Mutating a nanobody against an aspartate carbamoyltransferase regulatory chain

The nanobody covered a stretch of beta strands and neighbouring loops on the aspartate carbamoyltransferase regulatory chain of Methanocella arvoryzae, a surface that mixes small hydrophobic side chains with charged ones.

Target sequence: MTGKRELRVKPIVNGTVIDHITSGQSLNVLKILGINAASRYVVSVLMNVPSGEMKGKDVVKIENRELDPEELDSIALIAPRATINIIRNYEVVGKHRVDPPREVSGLVRCGNPNCISNTNEPVTSRFTVERTGDDIQLRCSYCEYVIDQEIADHLL

Starting nanobody: QVQLVESGGGLVQPGGSLRLSCAASGFTFSFYNMNWVRQPPGKGLEWVSGISDDGGGTTYADSVEGRFTIIRDNDKKMVYLQMTSLKTEDTAVYYCARELPGFPGFGGGDVTVEGQGTQVTVSS

Backbone model:
Amino acid sequence: MTGKRELRVKPIVNGTVIDHITSGQSLNVLKILGINAASRYVVSVLMNVPSGEMKGKDVVKIENRELDPEELDSIALIAPRATINIIRNYEVVGKHRVDPPREVSGLVRCGNPNCISNTNEPVTSRFTVERTGDDIQLRCSYCEYVIDQEIADHLL
Amino acid sequence: QVQLVESGGGLVQPGGSLRLSCAASGFTFSFYNMNWVRQPPGKGLEWVSGISDDGGGTTYADSVEGRFTIIRDNDKKMVYLQMTSLKTEDTAVYYCARELPGFPGFGGGDVTVEGQGTQVTVSS
């Protein structure tokens, strides 16, 4: 054996790897994280790559930033199988599978145009996260409008 | 230091069985999905099978499904590959490999080979 190691994608030394993102959702994950073109992190995005655990995946790598894993559970609304890996010196030192929070605030726009959170008032959107079997629904805490499909289309 | 030590290879006849073992040390084993990959003579690395970090999910290349079984033991930090109904095409050096987080999944060729491997030869 020649002792070869074949890596087509460079591992990060330190930071956060968000793995097992539903294919096609990586840009929405970045939006939830507040990461955009003005951010100063080195960010790598892999889209539609093979995965043995799902039909394909997206990946986000953020160098030199350790994100609090519990703060990232809102990602579960659009990427329910996502895993958060904290990397130090090339090693995974923390691992967290996202779990949908019971409530979300300031992340999702209510679909009712008359909702108090859609006015000029400084009222932050607020939703209760409800599970029925395998389905997730967001119920507005103010007007009870329900979002049950295409949650990513309602991200603020 | 990260170590993966493969063992259990040998010479077997077609139709035979063999169990490969992989002993892991130097890292938090339960944080990593693990894979078996193989290198047939004169060819590049070929993905064989993968197992999730908790053991709850297994996957296999089409060429081995139904004949090979991947198993892990997180308490002992071991990965196994139970091979049955071996064919001459299964002749290769077999490696266990850590699945790096955020790399393309199984069959993508982006795996880290860290051990010496164990030779499996299937021959009449």

All structures and binding effects were computed, not measured, and may be mistaken. Numbering runs sequentially along each chain, with no antibody scheme.

At the start, binder F31 lay along target V92 to K95, binder Y32 and R98 engaged target E91, and the binder loop around F103 reached target V9, D19 and K57. Each round mutated the best binder so far, called the template.

Round 1 tried T28I+F103Y+G108D, which by the model's reckoning bound more strongly than the start and became the template. Y103 kept its backbone hydrogen bond to target K57 and added bonds to K61 and the V9 backbone, plausibly through its new hydroxyl. I28 only grazed target V92 and V93, and D108 target P50.

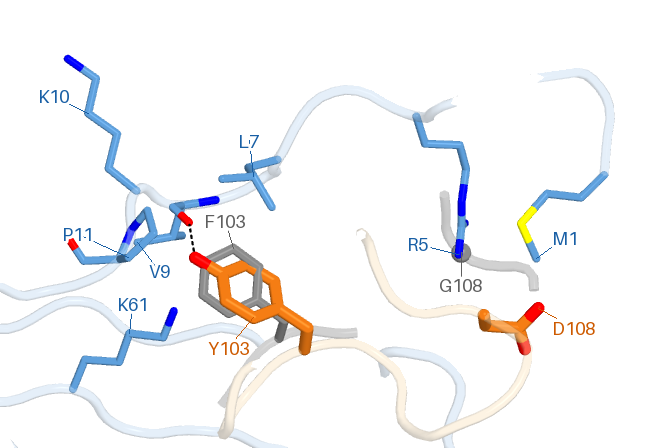
F103Y and G108D are shown near target L7, V9 and K61, with old side chains gray, new ones orange and target residues blue. In every panel, a dashed line is a polar contact in that particular model; the text follows the consensus of the predictions, so the two can differ.

In round 2, I28F+D53E+T112R was a step backward in predicted binding. R112 gained a salt bridge to target E91 and F28 rested on target V93, but the longer acid at binder position 53 lost its bridge to target K95, and the binder shifted.

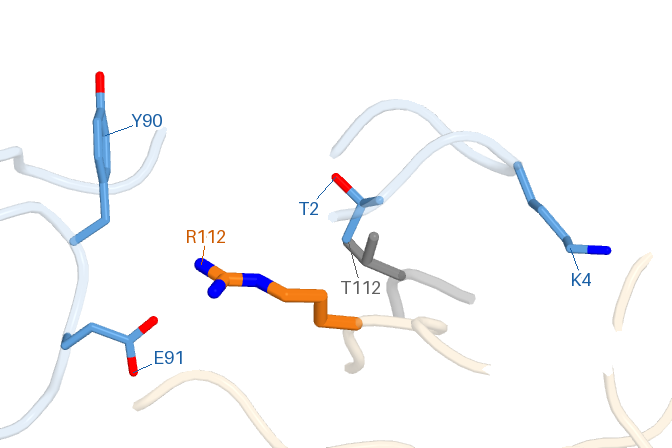
T112R is shown with target T2, K4, Y90 and E91.

Modelling F31Q+P104V+D110Q in round 3 suggested much poorer binding. Q31 still touched target V92 and G94 but gave up V93 and the backbone bond to K95, so the flat ring may have suited that strand better. V104 reached more of the target, while Q110 loosened from target L7.

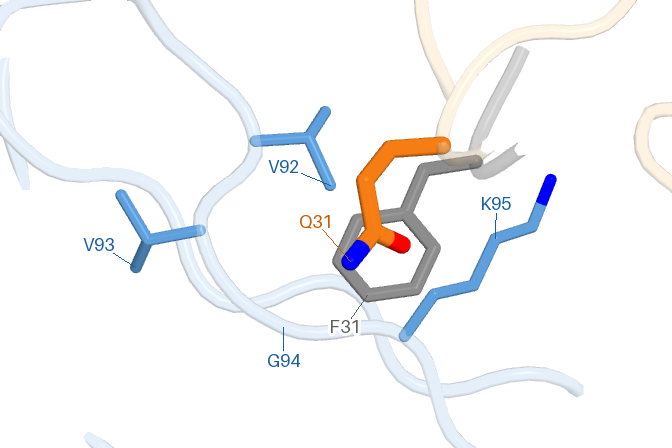
F31Q is shown beside target V92 to K95.

After F31E+D54E+D108Q in round 4, the interface was predicted to be far less stable. E31 lost packing against target V93 and K95 and put a charge beside V92, probably at a cost in shedding water. E54 found no lasting partner, and the salt bridge from binder D53 to target K95 broke.

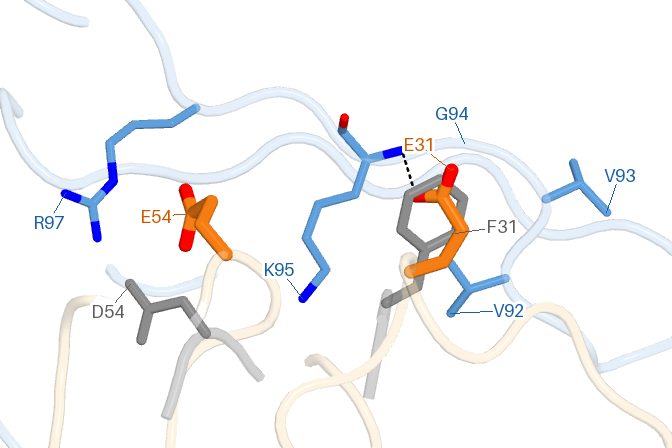
F31E and D54E are shown with target V92 to K95 and R97.

With N33H+P101N+P104I in place for round 5, the modelled binder fell far short of the template. All three made new contacts, including a hydrogen bond from H33 to target D19. However, the binder moved, losing the proline's packing on target N85 and V92 and the backbone bond from its G102 to target D19.

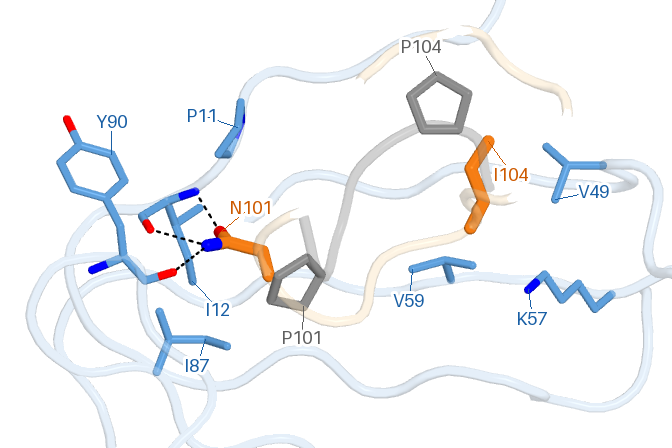
P101N and P104I are shown near target I12, V49 and I87, with the old binder laid onto the new pose.

Round 6's N33H+D53W+F106Q variant was computed to be a weaker binder than the template. W53 replaced the salt bridge to target K95 with packing, and Q106 traded ring contacts with target G52 and E53 for a bond to the S51 backbone. Binder D54 also came close to target E53, a possible repulsion.

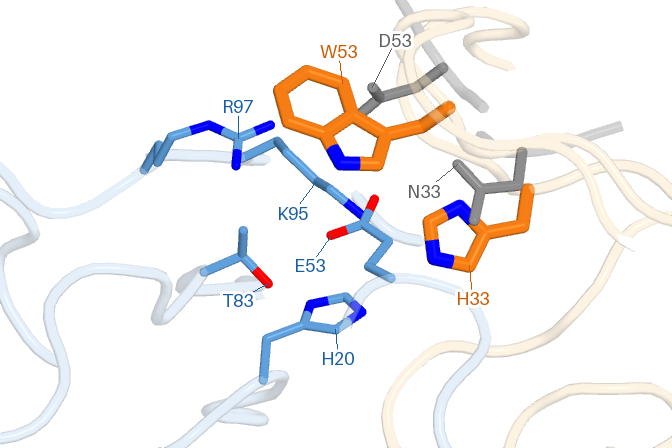
D53W and N33H are shown with target H20, E53, K95 and R97.

In terms of predicted binding, round 7's G105Q+F106T+D110W was neither a gain nor a loss, and the template stayed. Q105 and T106 held little of the target loop around G52, while W110 spread over target T2, G3 and L7. The effects may have cancelled.

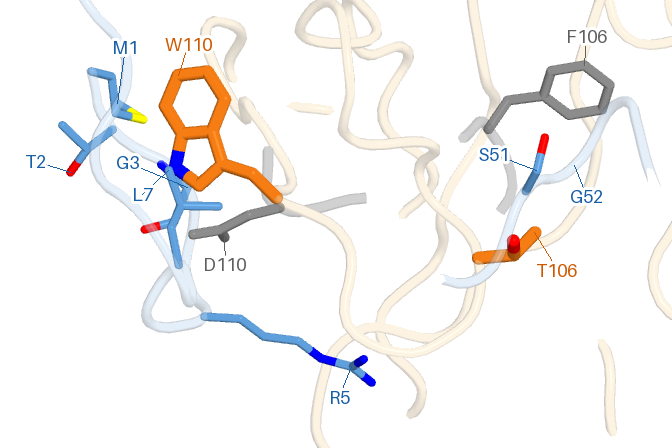
D110W and F106T are shown with target T2, L7, S51 and G52.

Calculations on F31M+Y103I+D110Y in round 8 pointed to poorer binding. M31 preserved most of the phenylalanine's contacts, and Y110 stayed on target L7. I103 touched target P11 but made none of the tyrosine's hydrogen bonds, and binder G102 let go of target D19. A beta-branched residue may have distorted the loop.

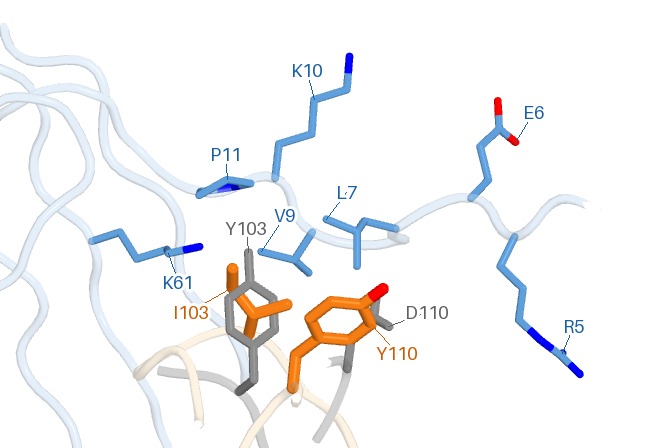
Y103I and D110Y are shown with target L7, V9, P11 and K61.

The modelled interface after T59N+P101F, in round 9, was much less stable. N59 had no consistent partner, and F101 left target N85 to reach I87, Y90 and E91. The bond from binder G102 to target D19 vanished again, suggesting that the rigid proline had helped position its neighbour.

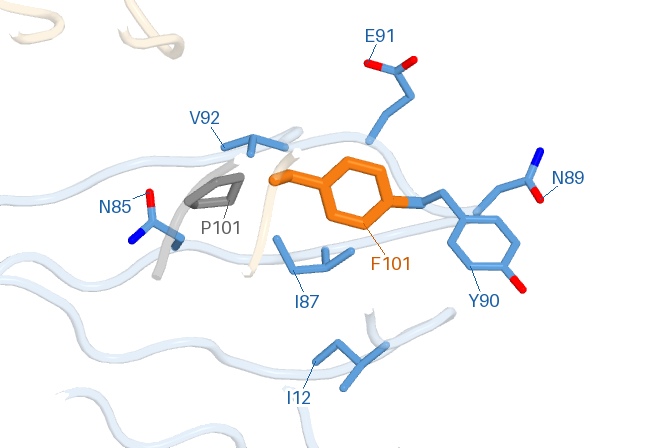
P101F is shown among target N85, I87, Y90 and V92.

Carrying F31E+F106S in round 10, the binder was predicted to underperform the template badly. E31 still hydrogen-bonded to target K95, but its packing shrank to V92, while S106 merely brushed target G52. Removing two rings probably sacrificed too much buried surface.

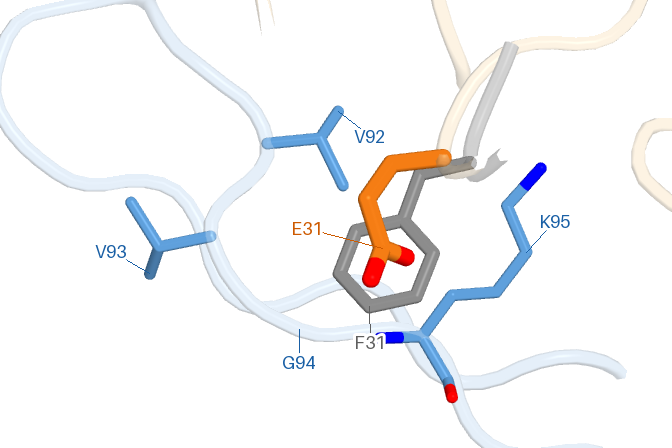
F31E is shown beside target V92 to K95.

Round 11 tried N33D+D53W+P104A, which the model judged a stronger binder, making it the new template. W53 exchanged the salt bridge for packing against target K95 and R97, whose long cationic side chains can suit an indole ring. A104 moved from target P50 to V49, and D33 skimmed target H20. Since D53W had also appeared in round 6's loss, any benefit seemed to depend on its companions.

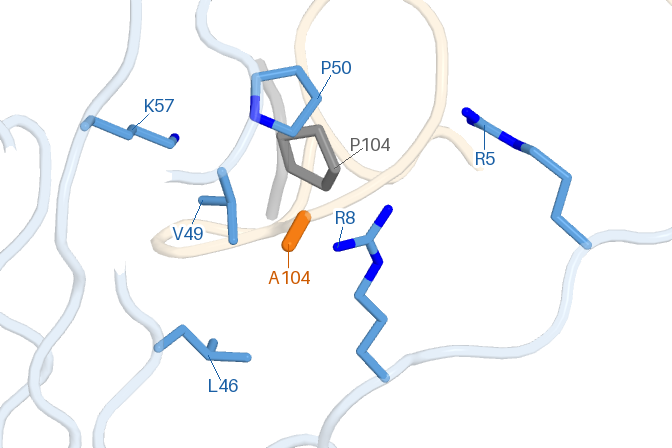
P104A is shown with target L46, V49, P50 and K57.

In round 12, L100W+G109Q+D110M brought no clear change in expected binding and was not kept. Binder positions 100 and 110 both released target L7, while Q109 gained hydrogen bonds to the backbone of target K4 and E6, perhaps in compensation.

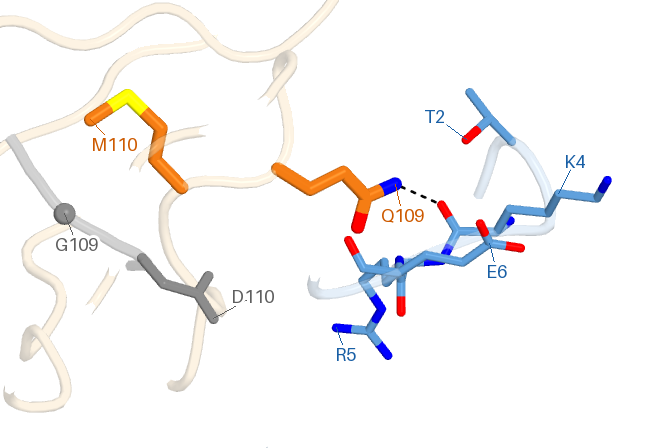
G109Q and D110M are shown near target K4, R5 and E6, with the old binder laid onto the new pose.

Modelling the reversions Y103F+D108G in round 13 suggested essentially unchanged binding, so the template stood. F103 retained the backbone bond to target K57, and G108 made one to target R8. The hydroxyl appeared dispensable in this setting, leaving the source of round 1's gain uncertain.

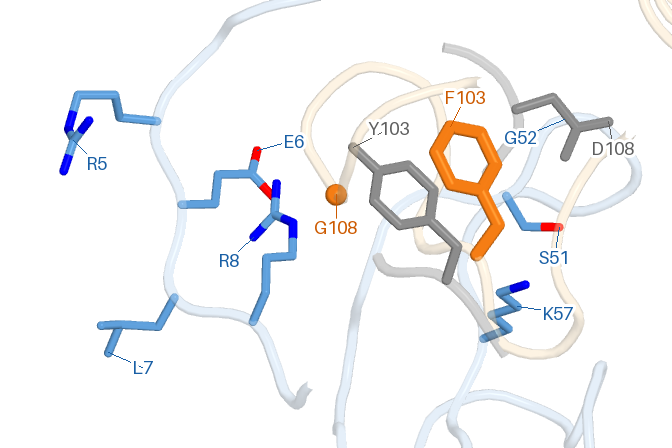
Y103F and D108G are shown with target L7, R8 and K57.

After L100R+D110G in round 14, the interface was predicted to be more stable, and this design became the template. Both positions left target L7: R100 settled against target P11, and G110 made no lasting contact. Binder Y103 regained its packing and hydrogen bond with target V9, so the pair may have let the loop seat better.

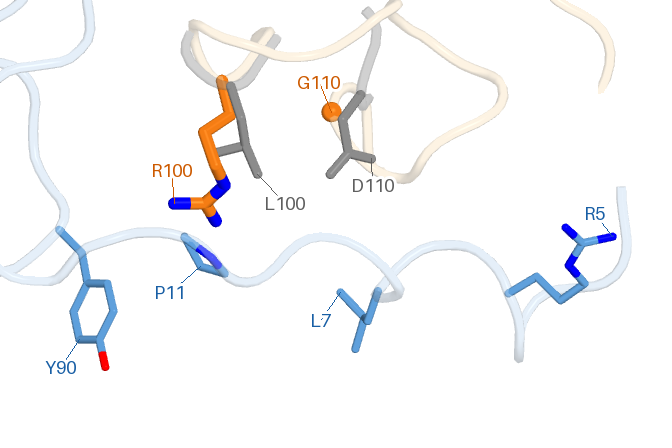
L100R and D110G are shown with target R5, L7, P11 and Y90.

With G57T+G109R+T112R in round 15, the binder underperformed the template in the model. T57 gained a hydrogen bond to target E53, neither arginine found a steady partner, and binder A104 slipped off target P50. These contacts did not clearly explain the decline.

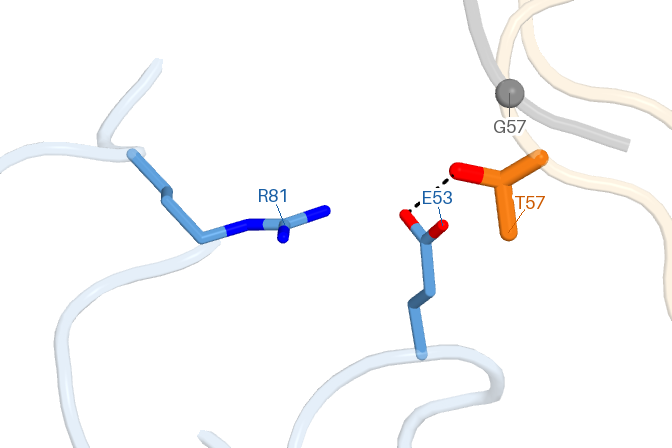
G57T is shown with target E53 and R81.

Round 16's D33Y+G102I+Y103D variant was, by the model's reckoning, a far weaker binder. Y33 gained contacts with target H20 and E53, but I102 bonded to target K61 instead of D19, and D103 lost the hold on target V9 and K57. Bulk in place of glycine and charge in place of a ring probably unseated the loop.

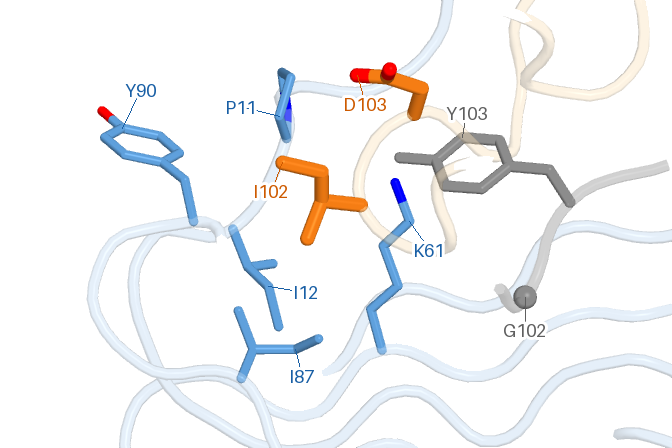
G102I and Y103D are shown near target P11, K61 and I87, with the old binder laid onto the new pose.

In round 17, F31Y+Y103V+D108K was a setback for predicted binding. Y31 reproduced the phenylalanine's contacts, making the other mutations likelier causes. V103 lost the bonds to target V9 and K57, K108 brought positive charge near target R5, and binder G102 parted from target D19.

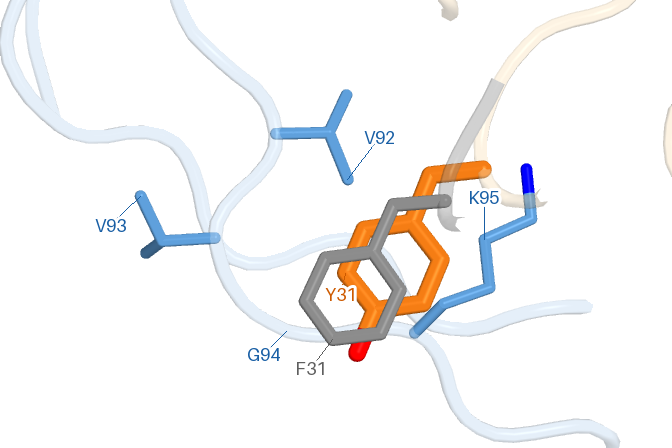
F31Y is shown beside target V92 to K95.

The best design overall came from round 14 and carried T28I+N33D+D53W+L100R+F103Y+P104A+G108D+D110G. It was predicted to bind far better than the start, with a confidently modelled interface.

Final nanobody: QVQLVESGGGLVQPGGSLRLSCAASGFIFSFYDMNWVRQPPGKGLEWVSGISWDGGGTTYADSVEGRFTIIRDNDKKMVYLQMTSLKTEDTAVYYCARERPGYAGFGDGGVTVEGQGTQVTVSS

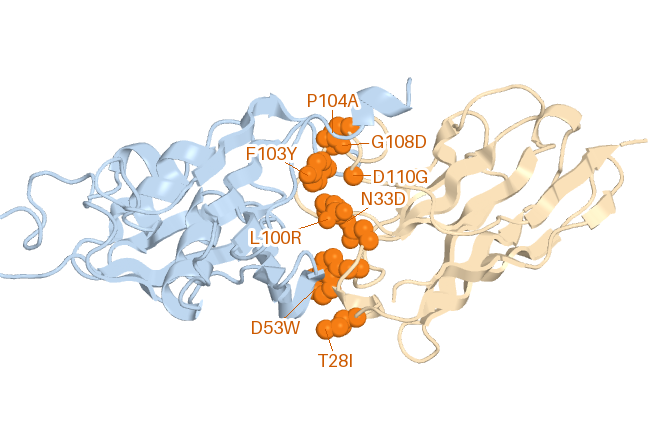
The whole final complex is shown with the target pale blue, the binder pale orange and side chains that differ from the start as orange spheres.

For this target, the predictions favored an aromatic residue at binder position 31 along target V92 to K95, beside the unmutated Y32 and R98 holding target E91. They also favored a binder loop with P101 on target N85 and V92, G102 bonded to target D19, and tyrosine or phenylalanine at 103 with its backbone bonded to target K57. Around that core, they preferred W53 against target K95 and R97 together with binder D33 and a small A104, and R100 on target P11 together with binder G110.

They disfavored designs with glutamine or glutamate at binder position 31, replacements for P101 or G102, or a nonaromatic residue at 103. Because mutations always came in groups, these preferences are inferences. Every design that lost the bond from binder position 102 to target D19 was predicted to bind worse, whatever contacts it gained elsewhere.